# Substitutions in a minibinder against a DUF2505 protein

The target is a DUF2505 domain-containing protein from Corynebacterium.

Target sequence: MAKKAKFTLQSDLSVEQLHAVLSSERYLISKDEMEDSHKADIVDSHYDVREDGVVASKVRMRSRPDAGVERNQGSEEAEQQTPRPMEIEQTTHVAPCGSDKKGTGFRVSTITSLPGNIGSIFTEMDATPDAAADGDPARPGSDVHVEVKVEVKIPIVGGKLAKQLLGNSEETVSKGLRRAARLAE

Starting minibinder: PSYEERVDYVKMVAAAFYYGGIFSYDDLQEFYRIFDGNINEKTSLARMVRILLDFVELVLKRRAQQ

Computed backbone of the complex, before any changes:
Amino acid sequence: MAKKAKFTLQSDLSVEQLHAVLSSERYLISKDEMEDSHKADIVDSHYDVREDGVVASKVRMRSRPDAGVERNQGSEEAEQQTPRPMEIEQTTHVAPCGSDKKGTGFRVSTITSLPGNIGSIFTEMDATPDAAADGDPARPGSDVHVEVKVEVKIPIVGGKLAKQLLGNSEETVSKGLRRAARLAE
Amino acid sequence: PSYEERVDYVKMVAAAFYYGGIFSYDDLQEFYRIFDGNINEKTSLARMVRILLDFVELVLKRRAQQ
């Protein structure tokens, strides 16, 4: 079951600045400046700059609902009632800056695998110079054109999950861009 | 599917709502408390899924009222 959304977001970062952050280790394989992080741990990561200039990363993150609570007392009964760890995996490819067809922007492709292999979120971002700037040197920035596709492989709740994930996708990508701005400061 | 498999399935779907930004962390914790308190080994997968879907609707209504 697949659903799509398209939208455009704005960034105050120039295309070059945005590329530097979105292709960085801090953005791709760390939790630095993440909003809403509640004790998720990065349990595996890979970062590579390929010979063709593409930056490739893979991050596997794990969280338990109560992972942030100190467990000084070691109750085995509480552990038996704790939900199994949920892992997500995010694979990202960042094309070289200036590699789009016009020579002014770049593409970021992200695949997020949901826990239990129940589905995937595919995000394509195309960053281009801010069209509203139209030669205005006082407004350096980027337009970020986003397409999100959600595929969910579960029969009973799949449509509702996909609909809600897509409905929240603009906010999710917006949070990522705000995080990128914080990392650029 | 076994009881453990049914429970794991529904909890993984709830976690997907959390990772997708639909549930806050507090929402996910509230769901797990409600879910664990309302199921047993005789509870069908369909009933377990209904519990999750009802909770999703509750969360969505809360957001709309804010």

All structures and outcomes here are inferred from computational predictions, not measured.

## Step 1: p.Val49Leu

Q: Val49 sits in helix 3 of the starting binder, which cannot be placed reliably on the target. How would you describe the impact of p.Val49Leu on binding?

A: Strongly positive, the prediction says. Leu49 rests against target Pro155 and Ile156, so its extra reach probably anchors the helix on this hydrophobic loop. This variant becomes the template, the best design so far and the basis for the next substitution.

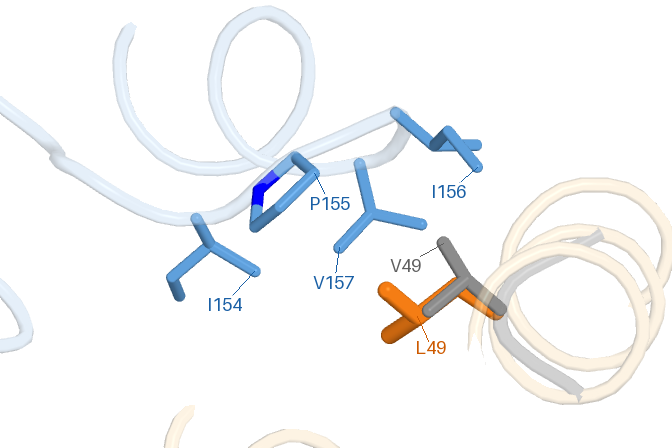
The p.Val49Leu site by target Ile154, Pro155, Ile156 and Val157, with the old binder laid onto the new pose (old side chain gray, new orange, target residues blue). Each close-up shows one of several predicted models, with close polar atoms joined by dashes; the text follows the consensus of the predictions, so the two can differ.

## Step 2: p.Gln29His

Q: Binder Gln29, in helix 2, lies against target Gln80 and Gln81 and hydrogen-bonds to the latter's backbone. Does p.Gln29His make a better or a worse binder?

A: A worse one, as modelled, so the template stands. His29 only grazes Gln81, and binder Lys11 and Tyr18 also lose hydrogen bonds. The rigid ring probably cannot reproduce glutamine's bonding geometry.

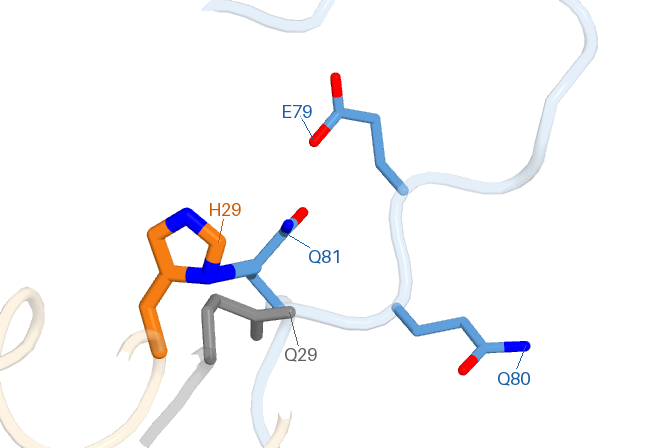
The p.Gln29His site with target Glu79, Gln80 and Gln81.

## Step 3: p.Tyr25His

Q: Binder Tyr25, also in helix 2, contacts target Val69 and Gln80. Does p.Tyr25His weaken or strengthen the association?

A: It is predicted to weaken it, and tyrosine stays. His25 instead touches and hydrogen-bonds to target Arg71, which apparently does not repay the larger ring's lost packing.

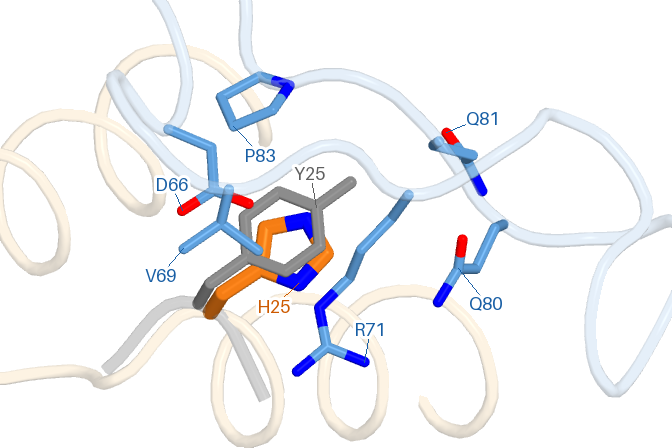
The p.Tyr25His site with target residues including Val69, Arg71 and Gln80.

## Step 4: p.Val13Leu

Q: Binder Val13, in helix 1, sits against target Ile154. Relative to the template, would p.Val13Leu be expected to raise or lower binding?

A: Lower it sharply, so valine stays. The binder no longer has a dependable modelled position. Leucine may overfill a snug site, though there are no contacts to confirm this.

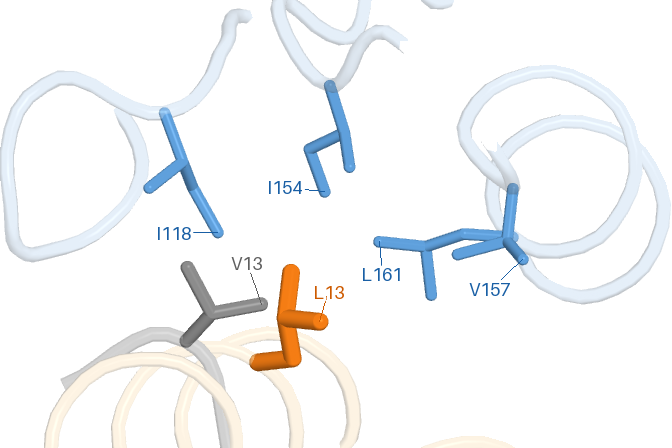
The p.Val13Leu site with target Ile118, Ile154, Val157 and Leu161.

## Step 5: p.Tyr18Glu

Q: Binder Tyr18, in helix 1, leans on target Pro83 and hydrogen-bonds to the backbone of target Pro65. Does the p.Tyr18Glu variant retain less affinity than the template?

A: Yes, its predicted affinity is lower, and it is dropped. Glu18 makes no lasting target contact, and binder Tyr19 loses its packing against target Ser63 and Pro65. Glutamate probably replaces neither the ring's surface nor its hydrogen-bond donor.

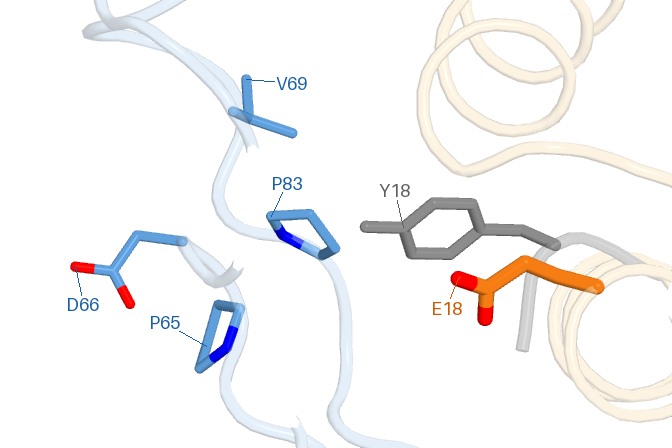
The p.Tyr18Glu site with target Pro65, Asp66, Val69 and Pro83.

## Step 6: p.Leu28Phe

Q: Binder Leu28 meets target Pro83 from helix 2. What impact would p.Leu28Phe have on binding?

A: A negative one, as computed, so leucine remains. Phe28 still meets Pro83, but binder Lys11 and Tyr18 lose their hydrogen bonds to target Gln81 and Pro65. The bulkier ring may shift the neighbouring loops.

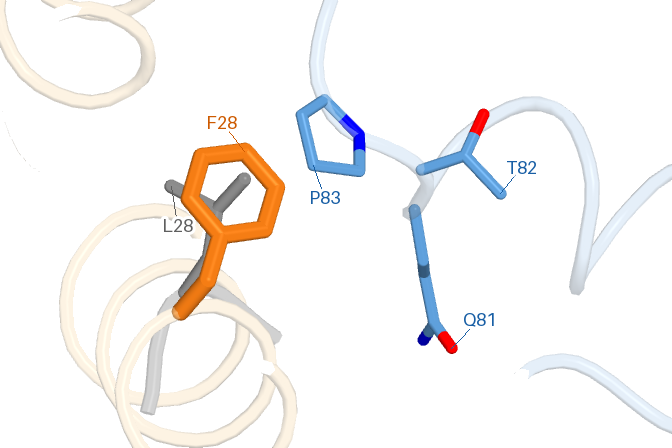
The p.Leu28Phe site with target Gln81, Thr82 and Pro83.

## Step 7: p.Ala15Glu

Q: Binder Ala15, in helix 1, just brushes target Pro83. Would you judge the p.Ala15Glu variant a better or a worse binder?

A: A better one by prediction, and it becomes the template. Glu15 packs against Pro83 and forms both a salt bridge with target Arg84 and a hydrogen bond to its backbone. Binder Asp8 also pairs with Arg84. Added reach and complementary charge probably explain the gain.

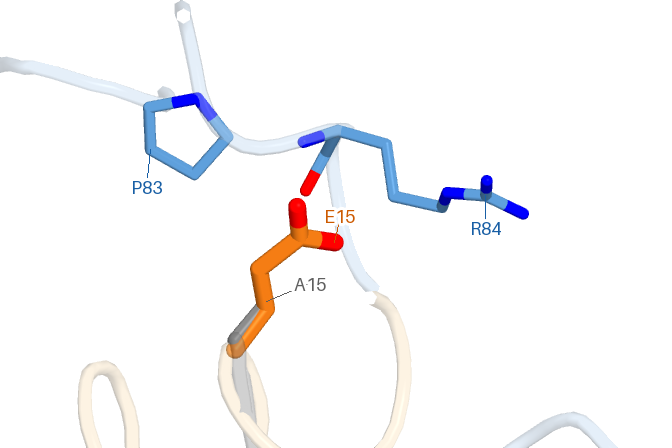
The p.Ala15Glu site with target Pro83 and Arg84.

## Step 8: p.Ile22Val

Q: Ile22, in a binder loop, touches target Gln164. Does p.Ile22Val weaken or strengthen the association?

A: Neither, as modelled, so the template is unchanged. Val22 keeps that contact, suggesting that isoleucine's extra carbon contributes little.

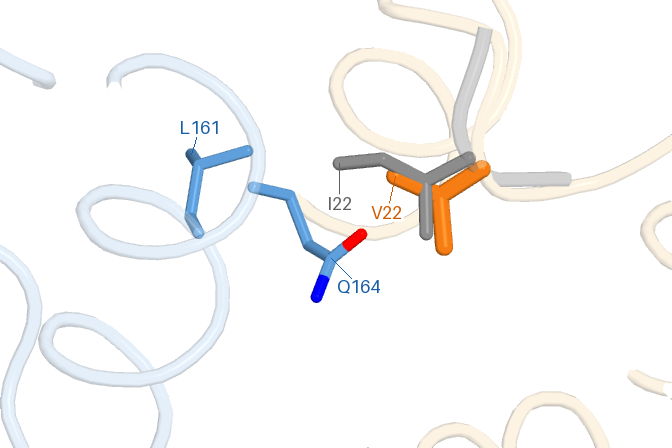
The p.Ile22Val site with target Leu161 and Gln164.

## Step 9: p.Asp26Gln

Q: Binder Asp26, in helix 2, has no consistent target partner. Would p.Asp26Gln be expected to raise or lower binding?

A: Neither; predicted binding is about the same, and aspartate stays. Gln26 also finds no stable partner, so the charge here seems dispensable.

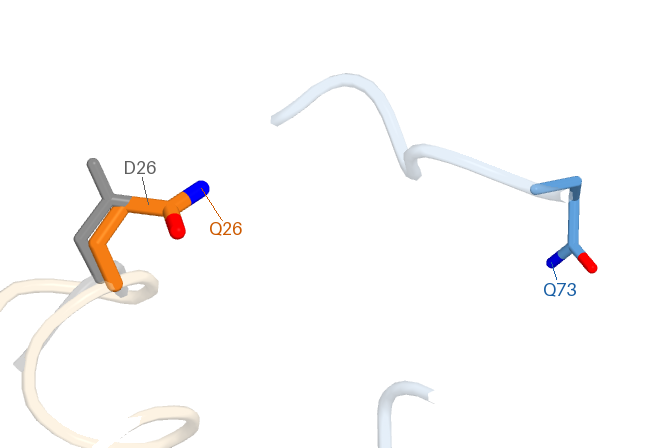
The p.Asp26Gln site with target Gln73.

## Step 10: p.Asp26Glu

Q: At the same unengaged binder position, p.Asp26Glu keeps the charge on a longer side chain. Does this variant retain less affinity?

A: No, computed affinity is comparable, and the template stands. Glu26 makes no persistent contact either, so this position probably lies outside the working interface.

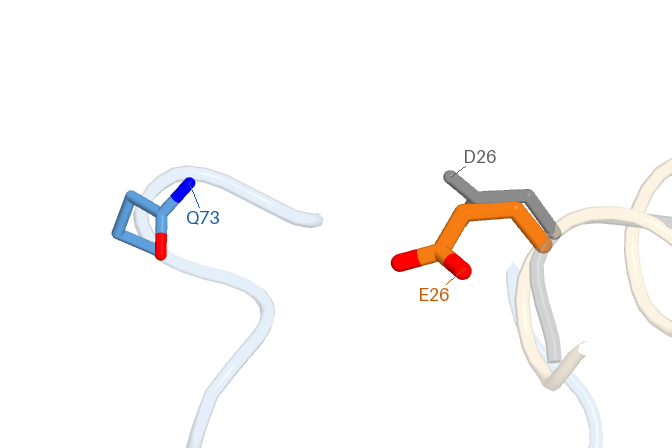
The p.Asp26Glu site with target Gln73.

## Step 11: p.Gly20Leu

Q: Binder Gly20, in helix 1, hydrogen-bonds through its backbone to target Asn168. How would you describe the effect of p.Gly20Leu on binding?

A: Positive, by prediction, and the substitution joins the template. Leu20 settles against target Pro115, while binder Met12 gains contacts with target Arg84 and Met86. The added nonpolar packing probably outweighs the hydrogen bonds lost here and at binder Tyr18; leucine may also steady the helix.

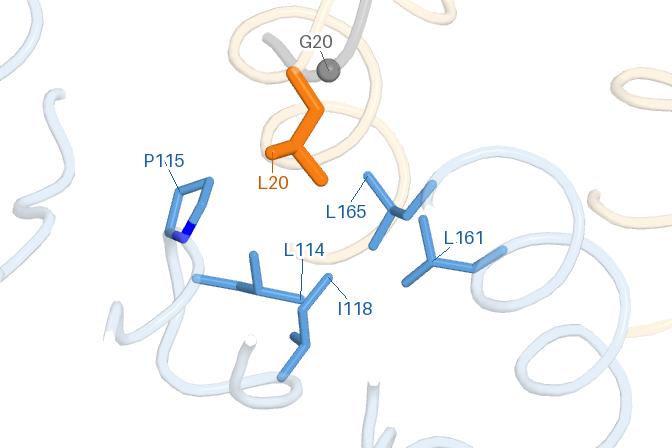
The p.Gly20Leu site with target Leu114, Pro115, Ile118, Leu161 and Leu165.

## Step 12: p.Phe17Ile

Q: Binder Phe17, in helix 1, contacts target Ile118, Ile154, Val157 and Leu161. Does p.Phe17Ile give a better or a worse binder?

A: A better one, as modelled, and it is carried forward. Ile17 keeps only Leu161, but binder Leu20 now reaches target Leu165, and binder Leu49 reaches target Val157. The smaller side chain may let its neighbours sit closer to the target.

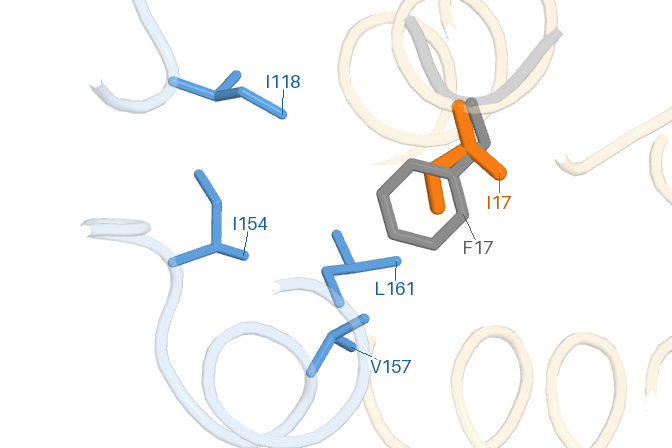
The p.Phe17Ile site with target Ile118, Ile154, Val157 and Leu161.

## Step 13: p.Leu52Tyr

Q: Binder Leu52, in helix 3, rests on target Val157. Does p.Leu52Tyr weaken or strengthen the association?

A: It greatly weakens the predicted association, so leucine stays. Tyr52 still touches Val157, but despite some gains elsewhere, binder Glu15 loses its hydrogen bond to the target Arg84 backbone, and binder Ala16 leaves target Met86 and Ile118. The large ring may lever helix 1 out of place.

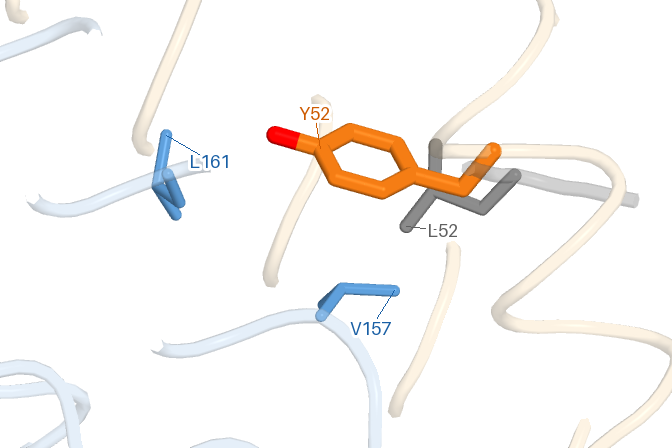
The p.Leu52Tyr site with target Val157 and Leu161.

## Step 14: p.Arg50Tyr

Q: Binder Arg50, in helix 3, scarcely reaches target Ile156. Should p.Arg50Tyr raise or lower binding relative to the template?

A: Neither is expected, and arginine remains. Tyr50 does pack against Ile156, and binder Leu60 against target Lys160; the contacts do not explain why this brings no benefit.

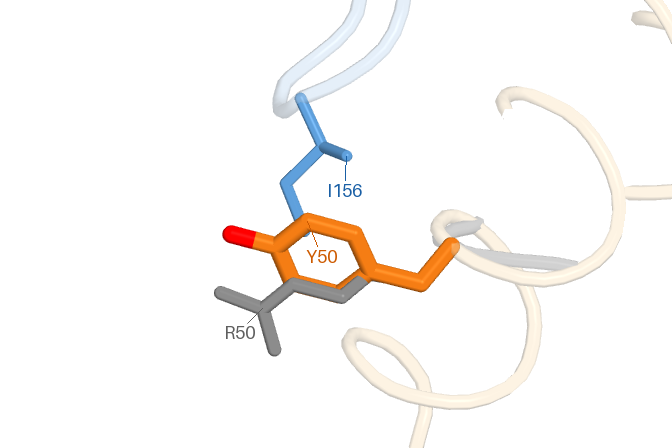
The p.Arg50Tyr site with target Ile156.

## Step 15: p.Glu57Gln

Q: Binder Glu57, in helix 3, makes glancing contact with target Lys160. Does the p.Glu57Gln variant retain less affinity than the template?

A: No, modelled affinity is about equal, and the template is kept. Gln57 is just as loosely engaged, suggesting that the opposite charges contribute little here.

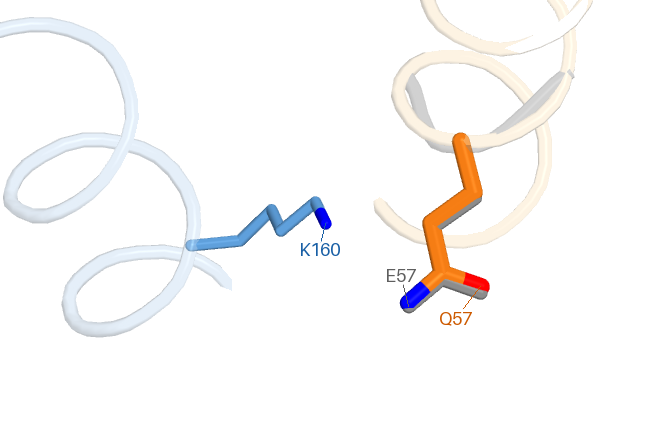
The p.Glu57Gln site with target Lys160.

## The best design and what the target favors

The best design combines p.Val49Leu, p.Ala15Glu, p.Gly20Leu and p.Phe17Ile. It has a confidently modelled interface and is predicted to bind far better than the start.

Final sequence: PSYEERVDYVKMVAEAIYYLGIFSYDDLQEFYRIFDGNINEKTSLARMLRILLDFVELVLKRRAQQ

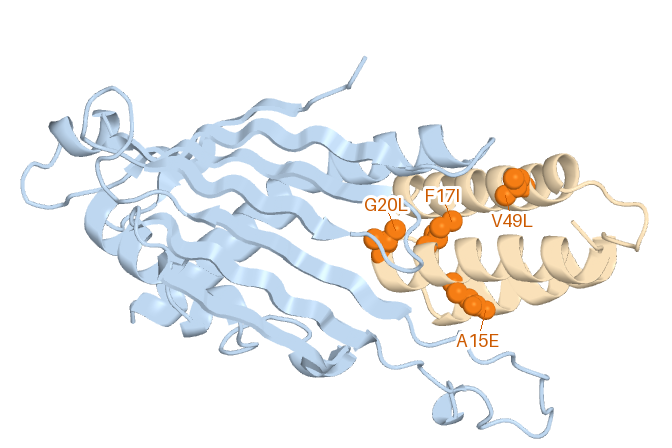
The whole final complex, with the target pale blue, the binder pale orange and the side chains that differ from the start as orange spheres.

The predictions favor well-fitted aliphatic side chains against the target's hydrophobic surface. Binder Val13, Leu49 and Leu52 cover target Ile154 through Val157, while binder Ile17 meets target Leu161 and binder Leu20 spans target Pro115 and Leu165.

Along the target's loop from Gln80 to Arg84, they favor a mix of polar bonds and packing from the binder: acidic Glu15 facing the arginine, the Gln29 amide bonding to the backbone, tyrosine rings at 18 and 25, and leucine at 28.

They argue against extra bulk at binder positions 13, 17, 28 and 52, histidine at 25 or 29, and glutamate at 18. Binder positions 22, 26, 50 and 57 tolerate the substitutions tried, with no predicted gain.